# A nanobody against an SRPBCC family protein

The target is an SRPBCC family protein from Myxococcia, or possibly one domain of it. Its binding site combines a leucine-rich loop, neighboring strand residues, a second loop and one face of a helix.

Target sequence: MEITISENFQVSADSIWNLLRDFGGLLKWNSGSIESVTVDGEGLGAVRTIGLPGGAILQEKLEAFDDSGRSFSYSFTGKLLLPFENYLATMTVIPTEEESCKVRWESTFDPGPLSEAQAKETIEGVYRSGLSDLRKAAEG

Starting nanobody: QVQLQESGGGLVQAGGSLRLSCAVSGITEIPDREYWYRQAPGKQRELVAIIFIFGKKVYADSAKGRFTISRDNTKNTVYLQMDNLKPEDTAVYYCNAVHDNVSYWGQGTQVTVSS

In silico complex, binder last:
Amino acid sequence: MEITISENFQVSADSIWNLLRDFGGLLKWNSGSIESVTVDGEGLGAVRTIGLPGGAILQEKLEAFDDSGRSFSYSFTGKLLLPFENYLATMTVIPTEEESCKVRWESTFDPGPLSEAQAKETIEGVYRSGLSDLRKAAEG
Amino acid sequence: QVQLQESGGGLVQAGGSLRLSCAVSGITEIPDREYWYRQAPGKQRELVAIIFIFGKKVYADSAKGRFTISRDNTKNTVYLQMDNLKPEDTAVYYCNAVHDNVSYWGQGTQVTVSS
């Protein structure tokens, strides 16, 4: 199944991208529900380990990085908290004007034991919450 | 060894309530996610509810508004509160826990709802 969420921001594409391009810098923008981030490796194949409330751990692997295109992709790896298979997500920053941009967050995956409606609610909830955090970090 | 033991099944009249328990032993960590499944005679096993270690709960459409999944972290035990039971809820109910990508299953507990 496929998920896509896009939101407009009133800051430059470079301002947003500077927050997103640092794969291990997730706490700089997505801090609302994340307690810690550590990274093993550098560049493609790097794995970020994300500490969540209650001792939960989420691990994400950097699968693609396009600095000039302001885009990166990641997968779930290691310890799987969500029962989704073949999860691949992409964040893209698209300039619209000098001081505005669109952020697109999209993914493809097999929902496993969840219905498509349940999986959509879960993933879109994560994306909307993350974009809300990003807005706070980027726009103040 | 990790073991899951279901309890709380039995015979109940339609409209009644039951609370199933699933005690997890052999590990001290809270599982990453825990499931209740059920299987009626001649049917495929179906998802009833999920609880994730981070507190999110997911319900099948047949369970929404009637069933509640919960966990007692001090006892490492997962519950399924089943209210307003119907004859079509009759099944063997299975507990499943997934931790560090390893899946563990209980042996099941019978729930029978009489009309």
């Amino acid at each position: 199944m496929e998920i896509t969420i896009s939101e407009n921001f009133q800051v430059s594409a470079d301002s947003i991208w500077n927050l997103l391009r640092d794969f291990g810098g997730l706490l700089k923008w997505n801090s609302g529900s994340i307690e810690s981030v550590t990274v093993d490796g550098e560049g493609l194949g790097a794995v970020r380990t994300i500490g969540l409330p209650g001792g939960a751990i989420l691990q994400e692997k950097l699968e693609a990085f396009d600095d000039s295109g302001r885009s990166f992709s990641y997968s779930f790896t290691g310890k799987l908290l969500l029962p989704f298979e073949n999860y691949l997500a992409t964040m893209t920053v698209i300039p619209t004007e000098e001081e505005s941009c669109k952020v697109r967050w999209e993914s493809t995956f097999d929902p496993g034991p969840l219905s498509e409606a349940q999986a959509k609610e879960t993933i879109e909830g994560v994306y909307r919450s993350g974009l809300s955090d990003l807005r706070k970090a980027a726009e103040g | 060894q990790v073991q899951l033991q279901e309890s709380g099944g039995g015979l109940v009249q339609a409209g009644g309530s039951l609370r199933l328990s699933c005690a997890v032993s052999g590990i001290t960590e809270i599982p990453d996610r825990e499931y209740w499944y059920r299987q009626a005679p001649g049917k495929q096993r179906e998802l009833v509810a999920i609880i994730f270690i981070f507190g999110k709960k997911v319900y099948a459409d047949s369970a929404k508004g009637r069933f509640t999944i919960s966990r007692d972290n001090t006892k490492n035990t997962v519950y399924l509160q089943m209210d307003n039971l119907k004859p079509e809820d009759t099944a063997v109910y299975y507990c499943n826990a997934v931790h560090d990508n390893v899946s563990y299953w209980g042996q099941g507990t019978q729930v029978t709802v009489s009309s």

Numbering is sequential along each chain, rather than by an antibody scheme. All structures and binding effects here are computed, not measured. Each design makes replacements in the reference, the best binder so far, which is initially the starting nanobody.

## 1. Positions 53 and 58

The binder is altered in CDR2 by isoleucine 53 to valine and valine 58 to threonine. Its predicted grip is thereby greatly loosened. In the reference, Ile53 rests on target Ala56 and Val58 on target Gln118. The variant has no reliable pose, so its own contacts are unknown.

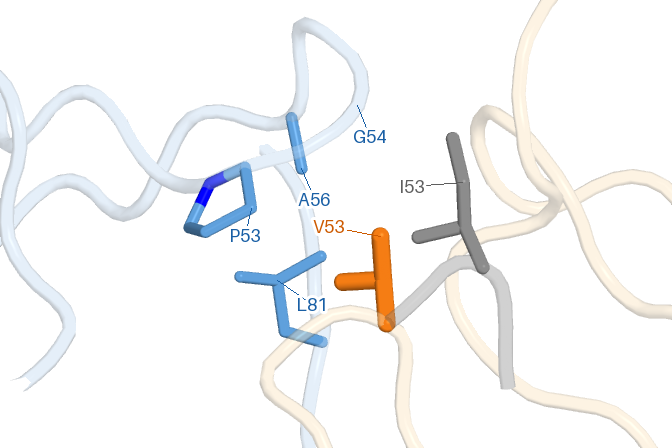
Isoleucine 53 to valine near target Ala56 and Leu81, with the old side chain gray, the new one orange and target residues blue. Here and below, any dashes link polar atoms that lie close in one sampled model; the text goes by what most predictions agree on, which may be fewer bonds.

## 2. Position 58

The complex bearing valine 58 to threonine alone is predicted to be looser than the reference complex. A hydroxyl replaces a methyl beside target Gln118, and the pose becomes uncertain. The loss is smaller than in design 1, suggesting that Val53 adds to the damage there.

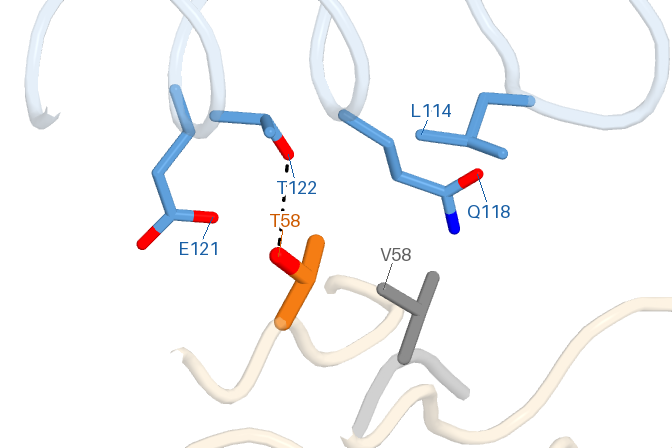
Valine 58 to threonine near target Leu114, Gln118, Glu121 and Thr122.

## 3. Positions 56 and 59

Applied to the reference, lysine 56 to methionine with tyrosine 59 to histidine disfavors predicted binding. In CDR2, Lys56 lies against target Thr122, while Tyr59 hydrogen-bonds through its backbone to target Gln118. Methionine removes a charge and histidine shrinks a ring, but neither can be singled out.

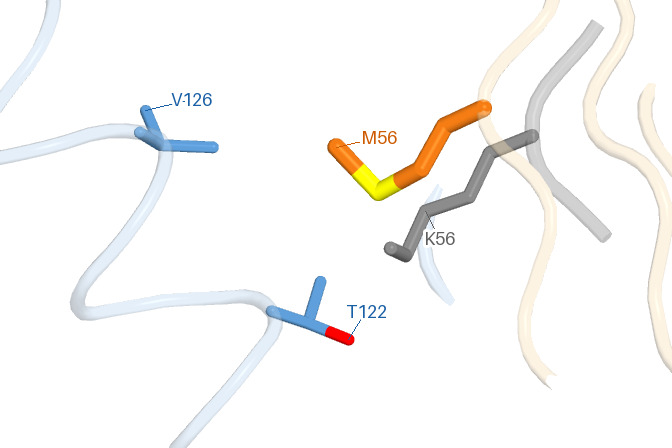
Lysine 56 to methionine near target Thr122 and Val126.

## 4. Position 53

If isoleucine 53 to serine is tested, it is expected to come out behind the reference. No dependable pose emerges. Small, polar serine probably cannot supply the nonpolar contact that isoleucine makes with target Ala56.

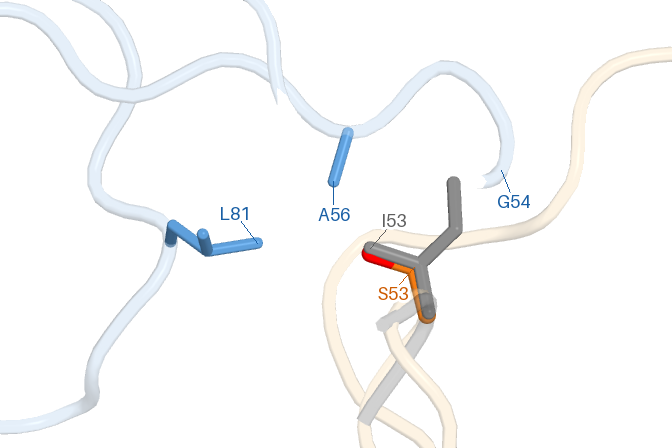
Isoleucine 53 to serine near target Ala56 and Leu81.

## 5. Positions 35 and 101

The variant with tyrosine 35 to glutamine and asparagine 101 to threonine binds worse, by prediction. Tyr35, in CDR1, lies on target Pro113; Asn101, in CDR3, hydrogen-bonds to the target backbone at Gly78 and Leu80. Losing either the ring or the amide could account for this.

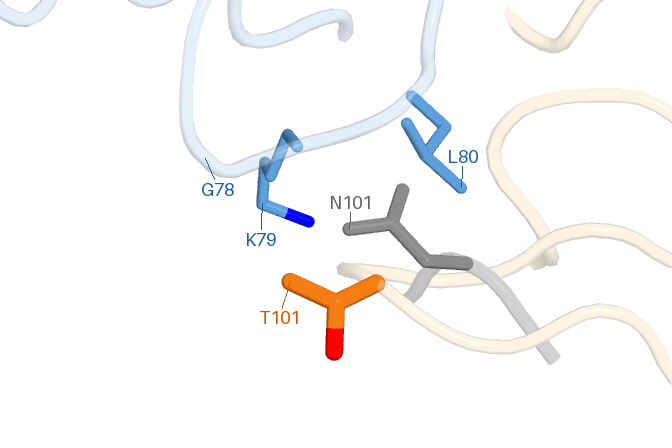
Asparagine 101 to threonine near target Gly78, Lys79 and Leu80.

## 6. Position 54

The binder is altered by phenylalanine 54 to valine, and its modelled grip is sharply loosened. This CDR2 ring nestles against target Leu81 and Leu82. Valine is also hydrophobic, so the loss suggests that reach and surface area matter here.

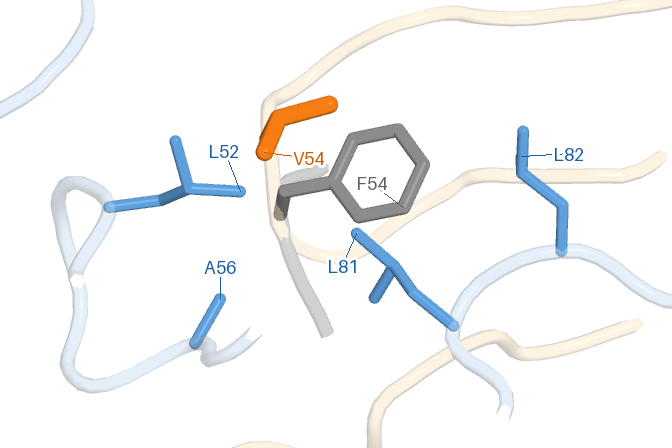
Phenylalanine 54 to valine near target Leu52, Ala56, Leu81 and Leu82.

## 7. Position 100

The complex bearing aspartate 100 to serine is predicted to be about as tight as the reference complex, and the reference stands. Asp100, in CDR3, forms a salt bridge with target Lys79, which serine only grazes. The bridge seems dispensable, perhaps because binder Asp32 also pairs with that lysine.

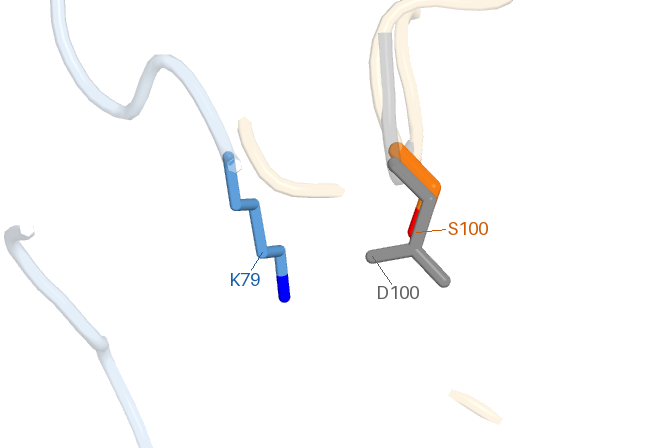
Aspartate 100 to serine near target Lys79.

## 8. Position 35

Applied to the reference, tyrosine 35 to lysine strongly disfavors computed binding, leaving no credible pose. Aromatic rings stack well on proline, and a flexible, charged chain is probably a poor partner for target Pro113. This reading also fits the glutamine of design 5.

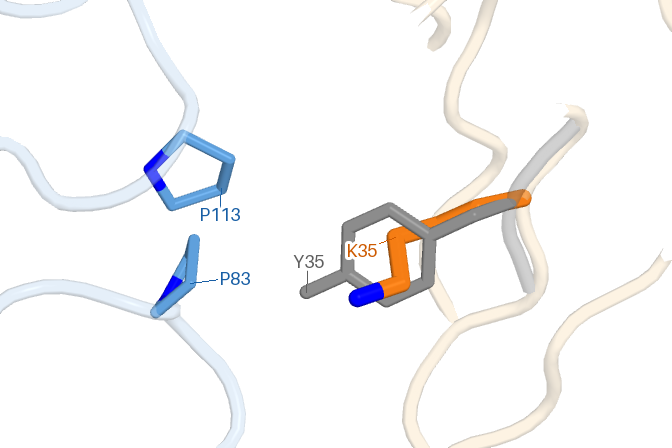
Tyrosine 35 to lysine, laid onto the reference pose, near target Pro83 and Pro113.

## 9. Positions 32, 59 and 100

If aspartate 32 to glutamate, tyrosine 59 to serine and aspartate 100 to proline are tested together, they are expected to fall far behind the reference. Asp32, in CDR1, pairs with target Lys79 and touches target Leu81. Glutamate may misplace that charge, serine may alter the backbone bonded to target Gln118, or proline may distort CDR3.

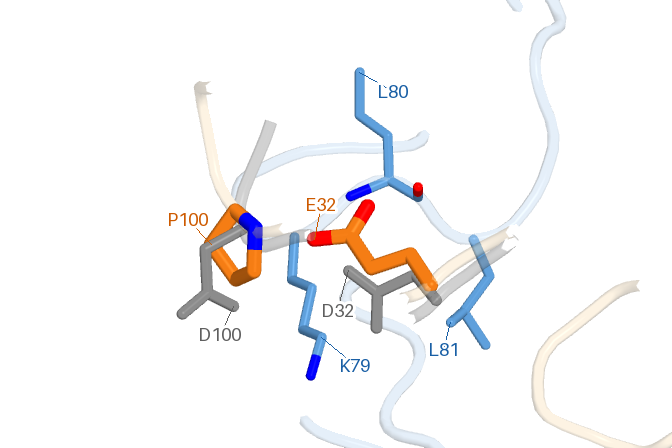
Aspartate 32 to glutamate and aspartate 100 to proline, laid onto the reference pose, near target Lys79, Leu80 and Leu81.

## 10. Positions 53, 59 and 100

The variant with isoleucine 53 to valine, tyrosine 59 to histidine and aspartate 100 to tryptophan is predicted to bind better. Trp100 trades the salt bridge for packing against target Ile57 and Lys79, whose long aliphatic stem suits an indole. His59 keeps the backbone bond to target Gln118, while Val53 just brushes target Ala56 and Leu81. The new packing is a plausible cause, though no design isolates it. All three replacements enter the reference.

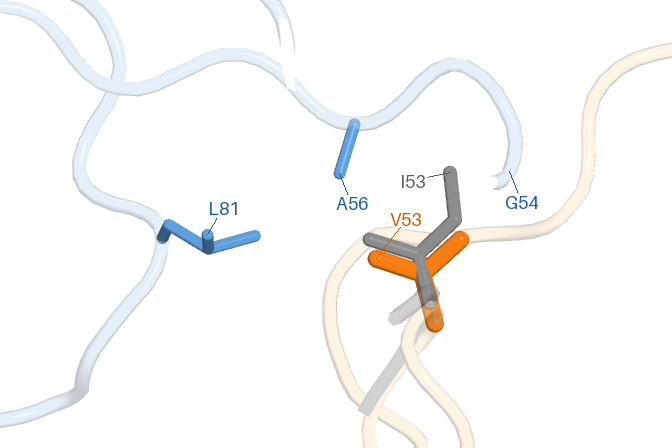
Isoleucine 53 to valine near target Gly54, Ala56 and Leu81.

## 11. Position 58

The binder is altered by valine 58 to tyrosine, and its predicted grip is thereby tightened. Valine touches only target Gln118. Tyrosine packs against target Leu114 and Gln118 and hydrogen-bonds to Thr122 and the Gln118 backbone, apparently suiting this partly polar patch. Binder Lys56 also gains a salt bridge with target Glu121, while binder Asp32 loses some packing on target Lys79. Tyr58 joins the reference.

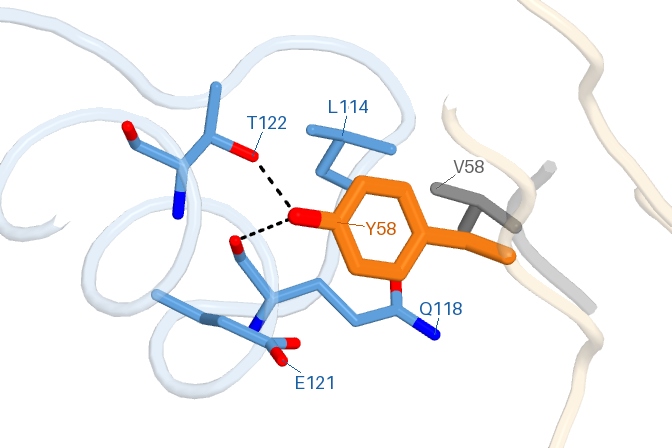
Valine 58 to tyrosine near target Leu114, Gln118, Glu121 and Thr122.

## 12. Positions 58, 100 and 101

The complex bearing tyrosine 58 to alanine, tryptophan 100 to glycine and asparagine 101 to aspartate is modelled as much looser than the reference complex. The rings touching target Gln118 and Ile57 disappear. Aspartate also lacks the amide with which Asn101 can donate hydrogen bonds to the target backbone. Their separate costs are unknown.

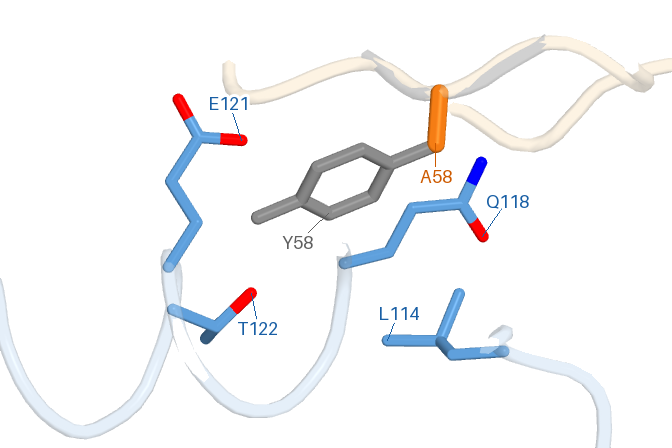
Tyrosine 58 to alanine, laid onto the reference pose, near target Leu114, Gln118, Glu121 and Thr122.

## 13. Positions 33, 50 and 101

Applied together, arginine 33 to leucine, isoleucine 50 to valine and asparagine 101 to serine heavily disfavor predicted binding. Arg33, in CDR1, bonds to the target backbone at Leu80 and Leu81 and packs against Leu82 and Pro83. Ile50, in CDR2, covers target Pro113 and Leu114. All three side chains shrink, perhaps leaving gaps against both target loops.

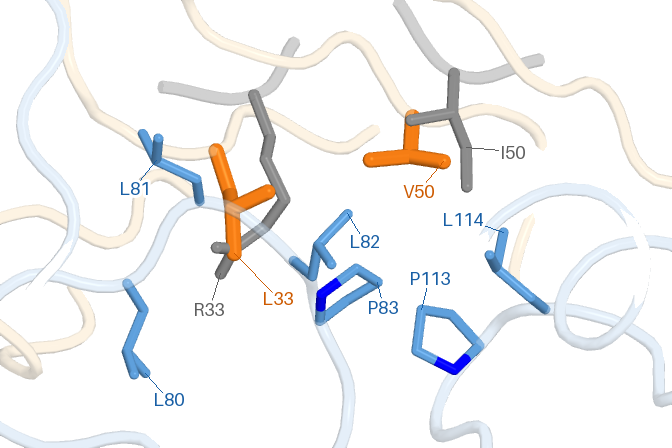
Arginine 33 to leucine and isoleucine 50 to valine near target Leu80 to Pro83, Pro113 and Leu114.

## 14. Positions 58 and 101

If tyrosine 58 to arginine is tested with asparagine 101 to threonine, the pair is expected to trail the reference by far. Arginine might seem to suit nearby target Glu121, yet no convincing pose forms. The cause could be the lost ring on target Leu114 and Gln118 or, as in design 5, the lost amide.

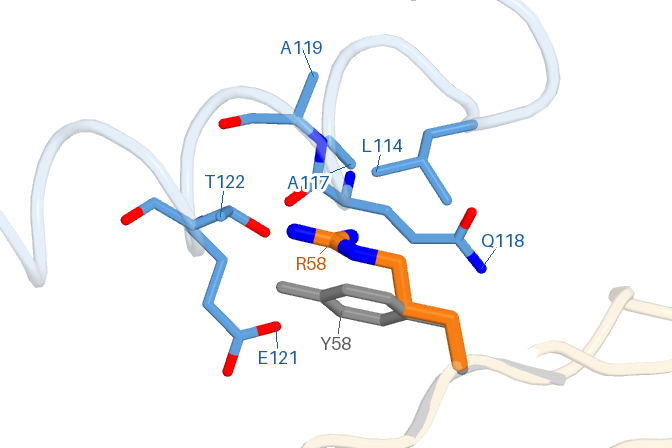
Tyrosine 58 to arginine, laid onto the reference pose, near target Leu114, Gln118, Glu121 and Thr122.

## 15. Positions 32, 53 and 58

The variant with aspartate 32 to tyrosine, valine 53 to tryptophan and tyrosine 58 to histidine binds far worse in the model. Tyr32 cannot keep the salt bridge with target Lys79, Trp53 may crowd target Ala56 and Leu81, and His58 may fall short of target Thr122. With the pose unresolved, these remain conjectures.

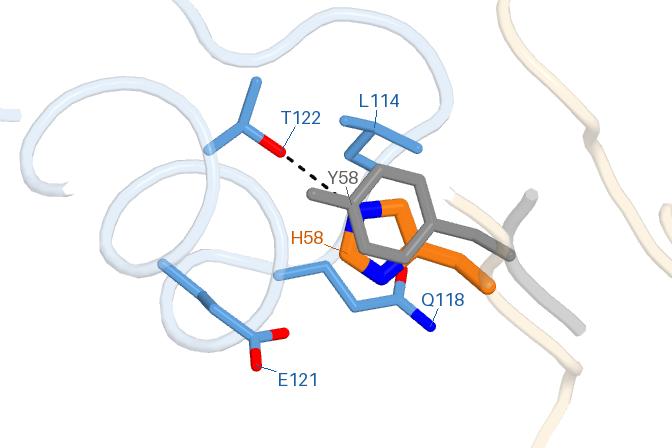
Tyrosine 58 to histidine near target Leu114, Gln118, Glu121 and Thr122.

## 16. Positions 33 and 58

The binder is altered by arginine 33 to tryptophan and tyrosine 58 to threonine. Its computed grip is thereby tightened, and both are kept. Trp33 gives up arginine's backbone bonds but packs along target Leu80 to Pro83, a nonpolar stretch well suited to an indole. Thr58 loses tyrosine's bonds and its contact with target Leu114, but still touches Gln118 and hydrogen-bonds to Glu121.

Elsewhere, binder Phe52 gains contact with target Thr122 and binder Val53 settles on target Leu81. Framework Leu47 shifts from target Pro113 to Leu114, binder Ile50 leaves Pro113, and binder Lys56 loses its salt bridge. Neither replacement can be credited alone.

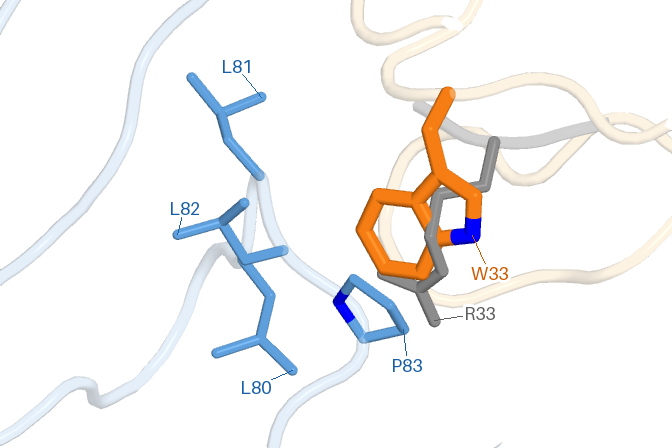
Arginine 33 to tryptophan near target Leu80, Leu81, Leu82 and Pro83.

## What the target asks of a binder

Design 16 is the best overall, predicted to bind far better than the start and with a confidently modelled interface. It carries Trp33, Val53, Thr58, His59 and Trp100.

Final nanobody: QVQLQESGGGLVQAGGSLRLSCAVSGITEIPDWEYWYRQAPGKQRELVAIIFVFGKKTHADSAKGRFTISRDNTKNTVYLQMDNLKPEDTAVYYCNAVHWNVSYWGQGTQVTVSS

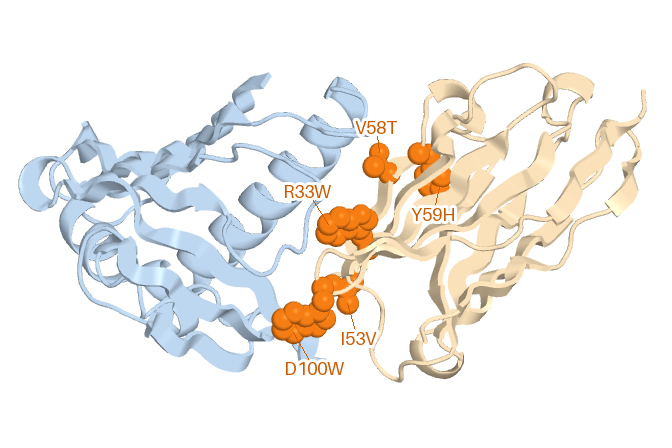
The final complex, with the target pale blue, the binder pale orange and side chains that differ from the start as orange spheres.

The predictions favor aromatic cover for the target's leucine-rich loop, from binder Trp33, Phe52 and Phe54, with Trp100 against target Ile57 and Lys79. At the target's other loop, they favor binder Tyr35 on Pro113 and aliphatic Leu47 and Ile50 on Leu114. Among polar contacts, the best design retains Asp32 for target Lys79 and Asn101 for the target backbone. Every design replacing either fares worse, though always with other replacements present.

Against the target's helix, position 58 does best with packing plus a hydrogen bond, but context matters. Val53 and Thr58 together are strongly unfavorable in design 1, yet both appear in the best design. The clearest choices to avoid, on these predictions, are a smaller side chain at 54, serine at 53 and lysine at 35.